Design review of a minibinder against ribonuclease VapC

Target, VapC from Gammaproteobacteria: MKRYMLDTDTSSYIIRKRPESVRSRFGKLDSGQLCLSVVSEAELLYGVKAKGSPRALASTVADFLRRLTVLDWSRAAAQHYADIRAKLESAGTPIGNMDLMIAAHARSAGAVLVTNNEKHFRRVEGLKVENWA

Starting binder, 94 residues: SLEERKRIILRFIDFSAEFLAERNPELAEKLRELKRRVEAGEGSLVRLASEAWYIAFTQTSDEDWDELVARSEPTGIVDDALDVLFDLWDEAAQ

Predicted starting complex, target first:
């Protein structure tokens, strides 16, 4: 069963814009097929705090998080992180630290990374990337 | 503009109250009270709009919320309200 990991920006986009293309794809997937890195969860929770924790916003983010599986960042992800970072820095094409952690997590989990920034993530060798926008 | 944002929030409140009128009259009345306060310019729009969203989204069942959203799709009422809310939350945080 193929698993899909949403990046942080895609998650924020889904929460705010609720696009039909994403709703259609959600309807076709079993509940265990959608996942999120705990790194993205941390960023989403921070976003709520940064806006002063309005009850309505917190509830909206919490509802999104409960509809998918949040994966702990693993020791396997750490090995992938080191490999990806070394290769991208050596090639002179670095990506941001949070993106590195998410890419490492997705690749270590064998998941397809769902992102609106596919050009960035396609630099990561061996990472499957889709854009659901 | 503030007037356009009020209009969008009032459409959401009206739509949600109408949807809930027979399903949950207590929540529908709470939404009508919020409508009156938005129209009167009482308090802040971000607080009133946030409370309206919280009632419709959190205090209804998942099934009722999904049906409300489905009925709103041709007009974009729910999506527009959430867009306004995100802008209001961002502005309040600055």
């Amino acid at each position: 069963m193929k698993r899909y990991m949403l990046d942080t920006d895609t998650s924020s986009y889904i929460i705010r814009k609720r696009p039909e293309s994403v709703r259609s794809r959600f309807g076709k997937l079993d509940s265990g097929q959608l996942c999120l890195s705990v790194v993205s969860e941390a960023e989403l929770l921070y976003g709520v705090k940064a806006k002063g924790s309005p009850r309505a916003l917190a509830s909206t983010v919490a509802d999104f998080l409960r509809r998918l599986t949040v994966l702990d960042w693993s020791r396997a992800a750490a090995q992938h992180y080191a490999d990806i970072r070394a290769k991208l820095e050596s090639a002179g094409t670095p990506i941001g630290n949070m993106d590195l952690m998410i890419a490492a997590h997705a690749r270590s989990a064998g998941a397809v990374l769902v992102t609106n920034n596919e050009k960035h993530f396609r630099r990561v060798e061996g990472l499957k990337v889709e854009n659901w926008a | 503009s503030l007037e356009e944002r009020k209009r969008i929030i009032l459409r959401f409140i009206d739509f949600s109250a109408e949807f809930l009128a027979e399903r949950n009259p207590e929540l529908a009345e709470k939404l009508r009270e919020l409508k009156r306060r938005v129209e009167a310019g009482e308090g802040s729009l971000v607080r009133l709009a946030s409370e309206a969203w919280y009632i419709a989204f959190t205090q209804t069942s998942d099934e009722d919320w999904d049906e409300l959203v489905a009925r709103s799709e041709p007009t974009g009422i729910v999506d527009d309200a959430l867009d306004v809310l995100f802008d209001l939350w961002d502005e309040a945080a600055q």

The site was mostly helical and rich in basic residues, spanning target Ile15 to Ser24 and Ala50 to Arg67. The binder faced it with helices 3, 4 and 5. Structures and binding effects alike were predictions from scoring computer-built interfaces, not measurements. Each variant was compared with the template, the best design up to that point. Residues are the binder's unless assigned to the target.

The first variant combined p.Ser50Asp and p.Leu82His and was predicted to bind better. In helix 3, Ser50 had only grazed target Ala56, whereas Asp50 lay against target Pro54 and Ala56 and hydrogen-bonded to the backbone of target Arg55 and Ala56. In helix 5, His82 traded leucine's packing on target Arg18 for contact with target Arg16 and Pro19, including a backbone hydrogen bond. Either new polar anchor may have helped, and both were kept.

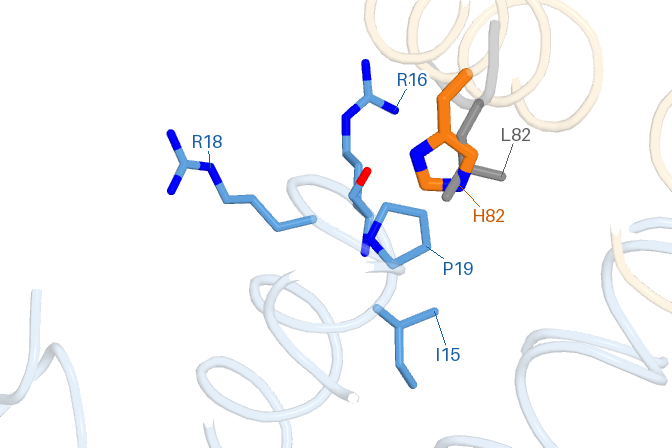
Position 82 with p.Leu82His, the old side chain gray, the new one orange, and target Ile15, Arg16, Arg18 and Pro19 blue. Here and below, any dashes link polar atoms that lie close in one sampled model; the text counts only contacts that most of the models share.

With p.Trp53Lys alone, the design was far superior by the score and became the template. Both side chains touched target Ala56, so local contacts explained little. Elsewhere, Trp65 reached target Glu20, Asp66 paired with target Arg23, and His82 bonded to the backbone of target Ile15. Removing the bulky ring may have let the binder settle differently.

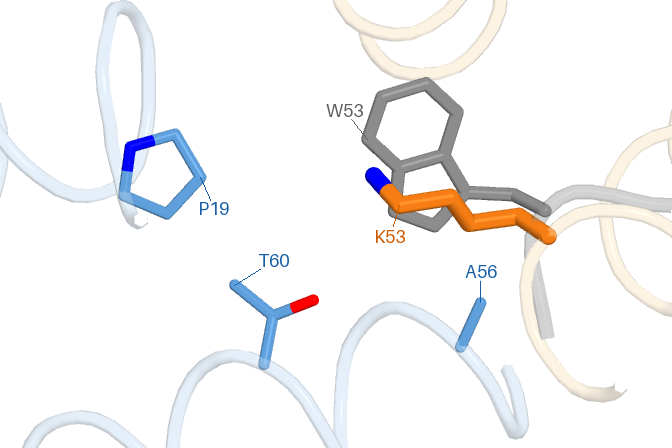
The p.Trp53Lys site with target Pro19, Ala56 and Thr60.

Together, p.Tyr54Lys, p.Asp83Glu and p.Phe86Trp made binding much less likely, by the model. No reliable pose emerged. Tyr54 had covered target Arg55 and Ala56, Asp83 had paired with target Arg16, and Phe86 had nestled among target Ile15, Arg16, Lys51 and Leu57. Charge repulsion at 54 or crowding at 86 were possible causes.

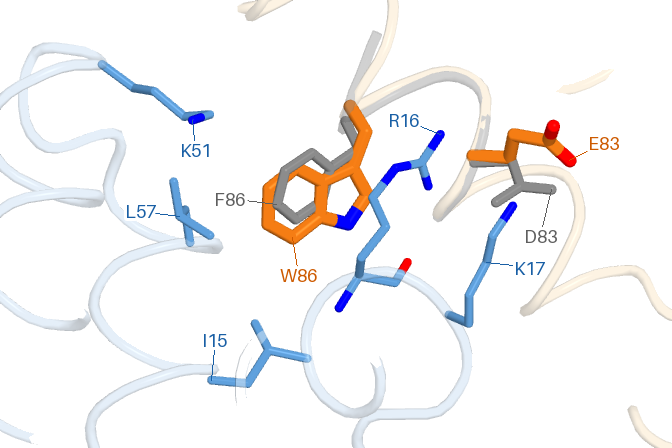
Mutations p.Phe86Trp and p.Asp83Glu overlaid on the template's pose, with target Ile15, Arg16, Lys17, Lys51 and Leu57.

A variant with p.Asp50Ser, p.Phe57Leu and p.Asp62Gln was predicted to bind much worse. Ser50 gave up the backbone hydrogen bonds, and Leu57 shifted from target Thr60 toward target Ala62 and Arg66. In helix 4, Asp62 had formed salt bridges with target Arg23, Arg66 and Arg67, while neutral Gln62 managed only a hydrogen bond to target Arg66.

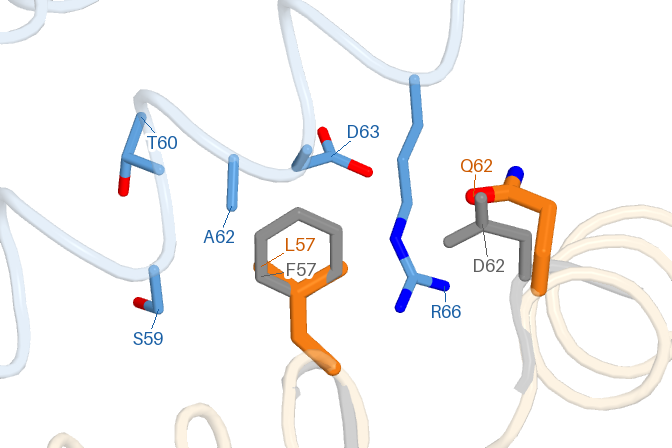
Mutations p.Phe57Leu and p.Asp62Gln, the template overlaid on the variant's pose, with target Ser59, Thr60, Asp63 and Arg66.

The combination of p.Glu18Asp, p.Phe57Met and p.Asp83Ser was more likely to bind, by the model, and all three were carried forward. Position 18, in helix 1, stayed off the interface. Flexible Met57 preserved phenylalanine's contacts with target Ser59, Thr60 and Asp63, and Ser83 relinquished the salt bridge to target Arg16. The gain may have been indirect, as Asp66 added target Arg67, Val78 met target Glu20, and Asp79 bonded to target Ser21.

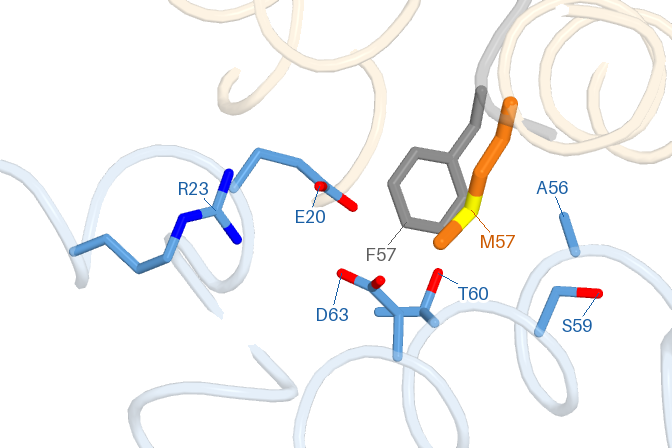
The p.Phe57Met site with target Glu20, Arg23, Ala56, Ser59, Thr60 and Asp63.

Introducing p.Lys30Gln, p.Arg47Glu and p.Thr58Ser left predicted binding about the same, and the template stood. Positions 30 and 47 had no lasting target contact before or after. Ser58 gained a hydrogen bond to target Ser59, while Trp65 lost one to target Glu20.

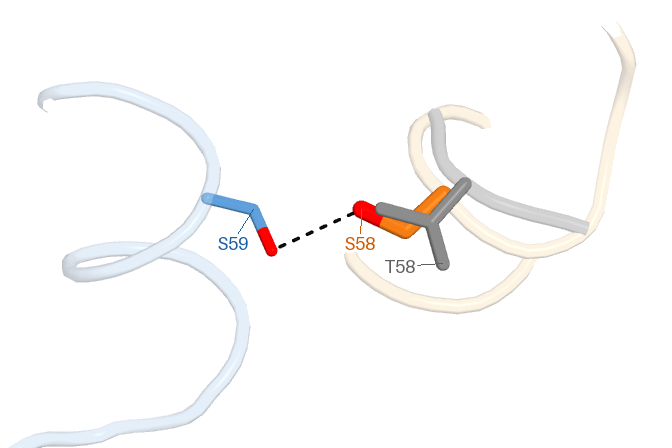
The p.Thr58Ser site beside target Ser59.

The pair p.Asp66Lys and p.Phe86Leu was far inferior by the score. Reversing the charge at 66 removed salt bridges to target Arg23 and Arg67. Leu86 reached only target Arg16, apparently too small to span the surface that the aromatic ring had covered.

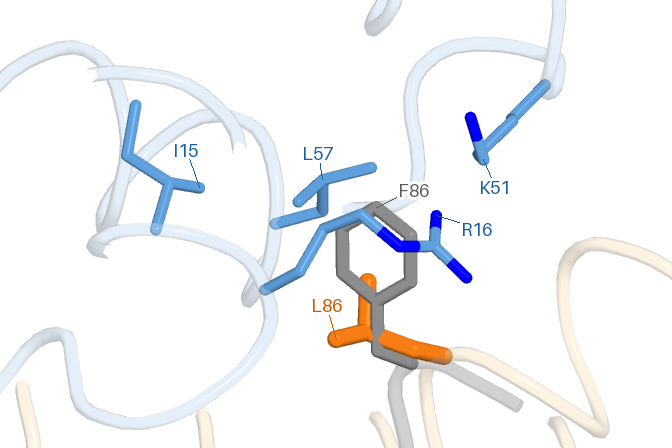
The p.Phe86Leu site with target Ile15, Arg16, Lys51 and Leu57.

On its own, p.Val78Thr was comparable by the score and was not adopted. The similarly shaped threonine still rested on target Glu20, suggesting that this helix 5 position tolerated a hydroxyl without profiting from it.

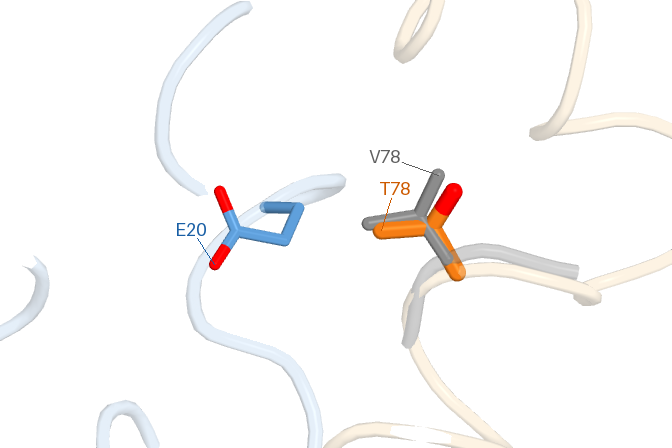
The p.Val78Thr site beside target Glu20.

With p.His82Arg and p.Asp87Ile, the design was much less likely to bind, by the model, and could not be placed with confidence. His82 had fitted against target Pro19 and Thr60 while bonding to the backbone of target Ile15, and Asp87 had paired with target Arg16. Adding a long cation and removing an acid plausibly suited this basic patch poorly.

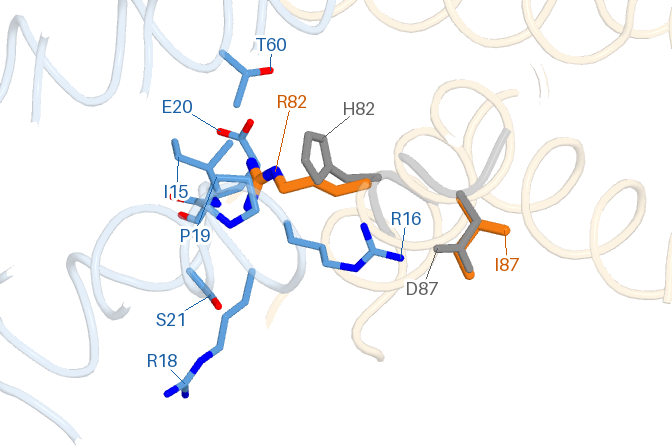
Mutations p.His82Arg and p.Asp87Ile overlaid on the template's pose, with target Ile15, Arg16, Pro19 and Thr60.

A variant carrying p.Leu2Ala, p.Lys53Ala and p.Met57Lys was predicted to bind worse. Position 2 lay off the interface. In this template, Lys53 formed a salt bridge with target Glu20 and a hydrogen bond with target Thr60, both beyond alanine's means. Lys57 paired with target Asp63 but lost methionine's packing.

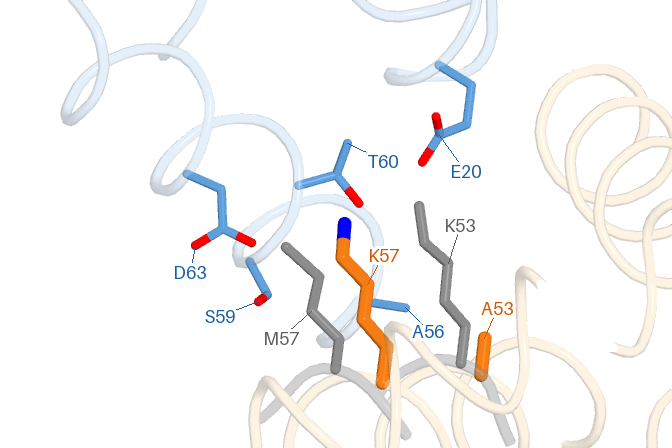
Mutations p.Met57Lys and p.Lys53Ala with target Glu20, Ala56, Ser59, Thr60 and Asp63.

Pairing p.Arg47Ala with p.Met57Lys gave a design far inferior by the score, with no dependable pose. Arg47 had made no stable target contact and had tolerated glutamate earlier. Suspicion therefore fell on burying a charge where Met57 had packed, although an effect of alanine on the binder itself remained possible.

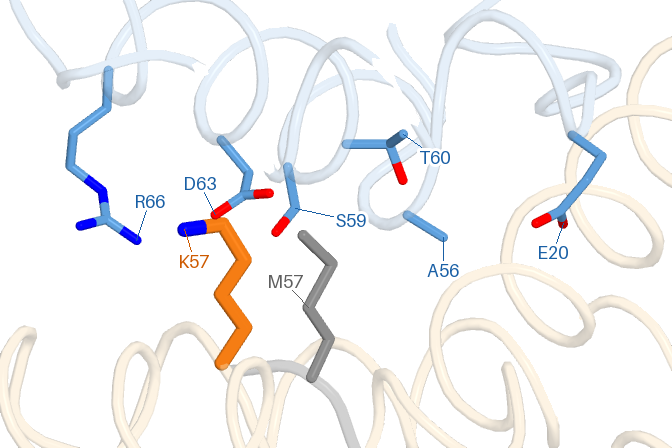
The p.Met57Lys site with target Ser59, Thr60, Asp63 and Arg66.

Combining p.Asp62Gln and p.Phe86Leu led to much worse predicted binding. The salt bridge to target Arg66 became a hydrogen bond, and Leu86 again let go of target Ile15, Lys51 and Leu57. Neighbouring Asp87 also lost its pairing with target Arg16.

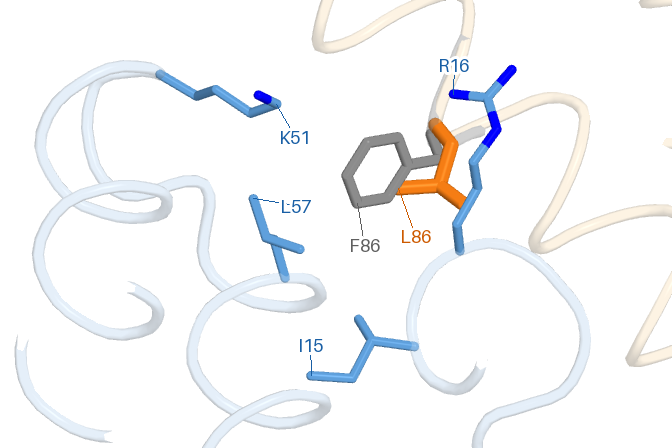
Position 86 with p.Phe86Leu, among target Ile15, Arg16, Lys51 and Leu57.

Tested alone, p.Thr58Ser was about as likely to bind as the template, by the model, and was set aside. A glancing contact with target Ser59 again became a hydrogen bond, which perhaps merely replaced one with water.

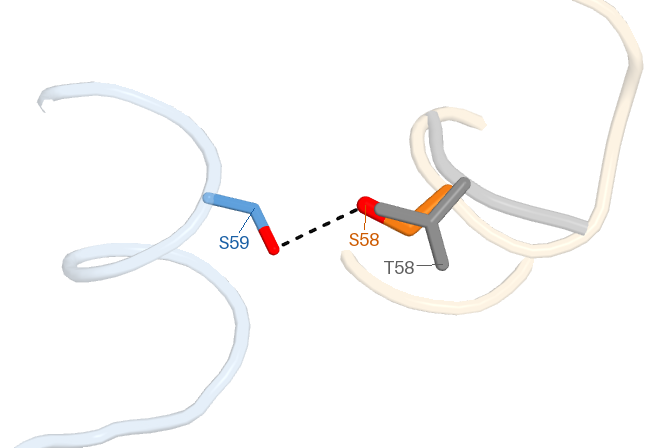
Position 58 with p.Thr58Ser, next to target Ser59.

The set p.Asp66Gly, p.Asp79Ser and p.Trp89Phe was predicted to bind far worse. Gly66 abandoned target Arg23 and Arg67, and glycine may also have loosened helix 4. Ser79 lost aspartate's hold on target Arg18, Glu20 and Ser21. The smaller ring of Phe89 retained target Pro54 and Leu57 but exchanged target Ala56 for Lys51.

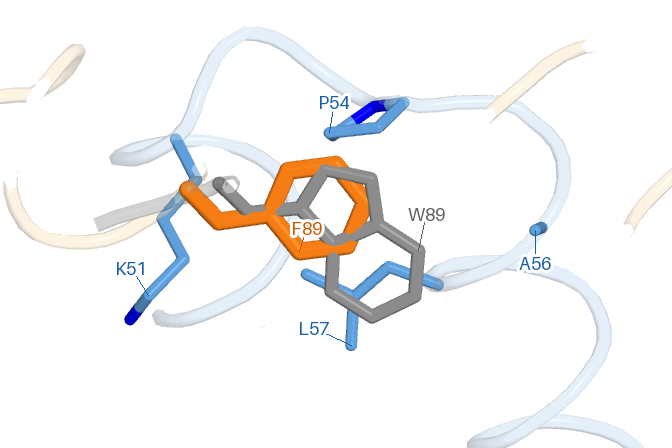
The p.Trp89Phe site with target Lys51, Pro54, Ala56 and Leu57.

Bringing together p.Lys30Gln, p.Asp50Asn and p.Lys53Trp made the design far inferior by the score. The model found no convincing pose. Gln30 had been tolerated before, which pointed to helix 3. Asparagine lacked the charge that probably strengthened Asp50's bonds to the target backbone, and tryptophan undid the earlier gain at 53.

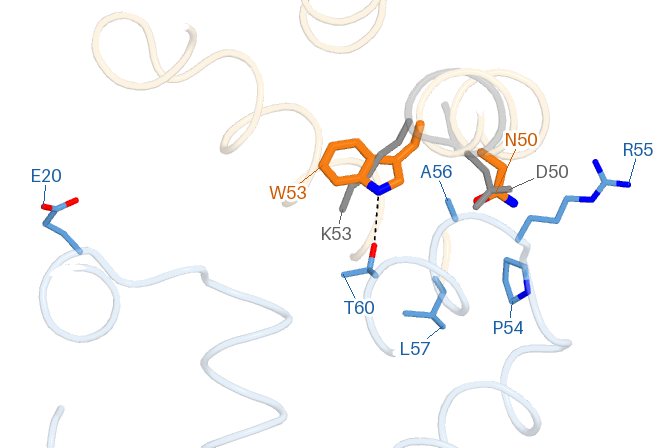
Mutations p.Asp50Asn and p.Lys53Trp with target Glu20, Pro54, Arg55, Ala56 and Thr60.

With p.Asp79Gln, p.Ser83Ala and p.Leu85Ile, binding was much less likely, by the model. Gln79 still touched target Arg18 but lost the hydrogen bonds to target Ser21 and the Glu20 backbone. Positions 83 and 85 had offered the target little or nothing, yet helix 5 seemed to shift, as Phe86 left target Ile15 and Trp89 left target Ala56.

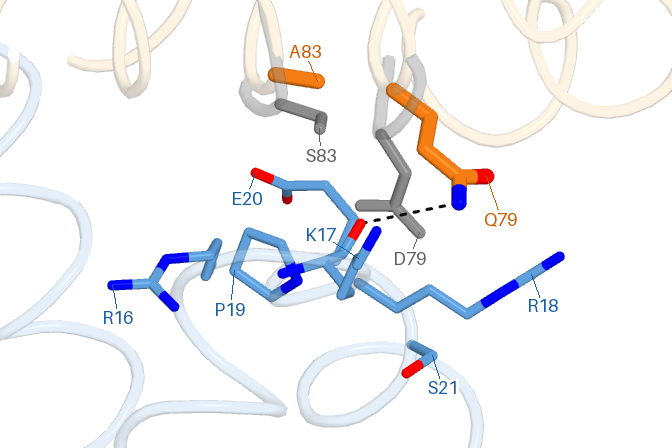
Mutations p.Asp79Gln and p.Ser83Ala beside target Arg16 through Ser21.

The combination of p.Asp79Glu, p.Phe86Leu and p.Asp87Leu was inferior by the score. Longer Glu79 formed a salt bridge with target Arg18 in place of aspartate's hydrogen bonds. Leu86 once more touched only target Arg16, with which Leu87 could not pair. The drop was milder than in the other Leu86 variants, possibly because Asp62 and Asp66 both remained.

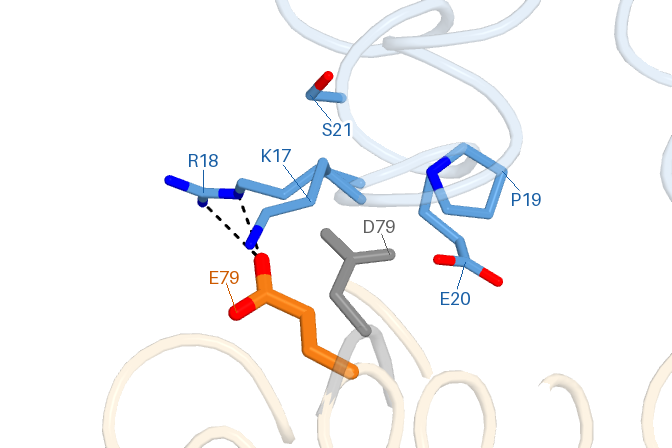
The p.Asp79Glu site beside target Lys17 through Ser21.

The best design was the fifth variant, carrying p.Glu18Asp, p.Ser50Asp, p.Trp53Lys, p.Phe57Met, p.Leu82His and p.Asp83Ser. It was predicted to bind far better than the starting binder, with a confidently modelled interface.

Final binder: SLEERKRIILRFIDFSADFLAERNPELAEKLRELKRRVEAGEGSLVRLADEAKYIAMTQTSDEDWDELVARSEPTGIVDDAHSVLFDLWDEAAQ

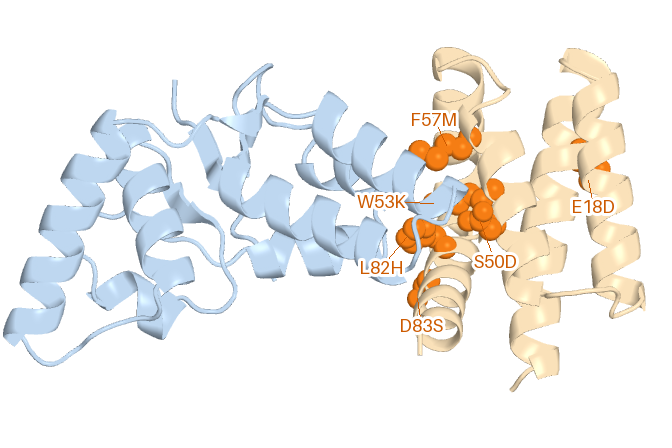
The final complex, with the target pale blue, the binder pale orange, and side chains that differ from the start as orange spheres.

The predictions favored acids facing the target's basic residues: Asp62 and Asp66 toward target Arg66, Arg23 and Arg67, and Asp87 and Asp90 toward target Arg16 and Lys51. They also favored compact polar groups that reached the target backbone, namely Asp50, Asp79 and His82. Position 53 did best with lysine, near target Glu20 and Thr60. Packing came from Tyr54, uncharged Met57, and the aromatic Phe86 and Trp89 around target Leu57. Positions 58 and 78 tolerated conservative changes, and the acid at 83 was dispensable.

The changes to avoid, by the model, were tryptophan at 53, lysine at 57, resizing Phe86, lengthening Asp79, and neutralizing or reversing the anchoring acids. Of these preferences, only lysine over tryptophan at 53 was isolated by a single mutation; the rest were inferred from combinations.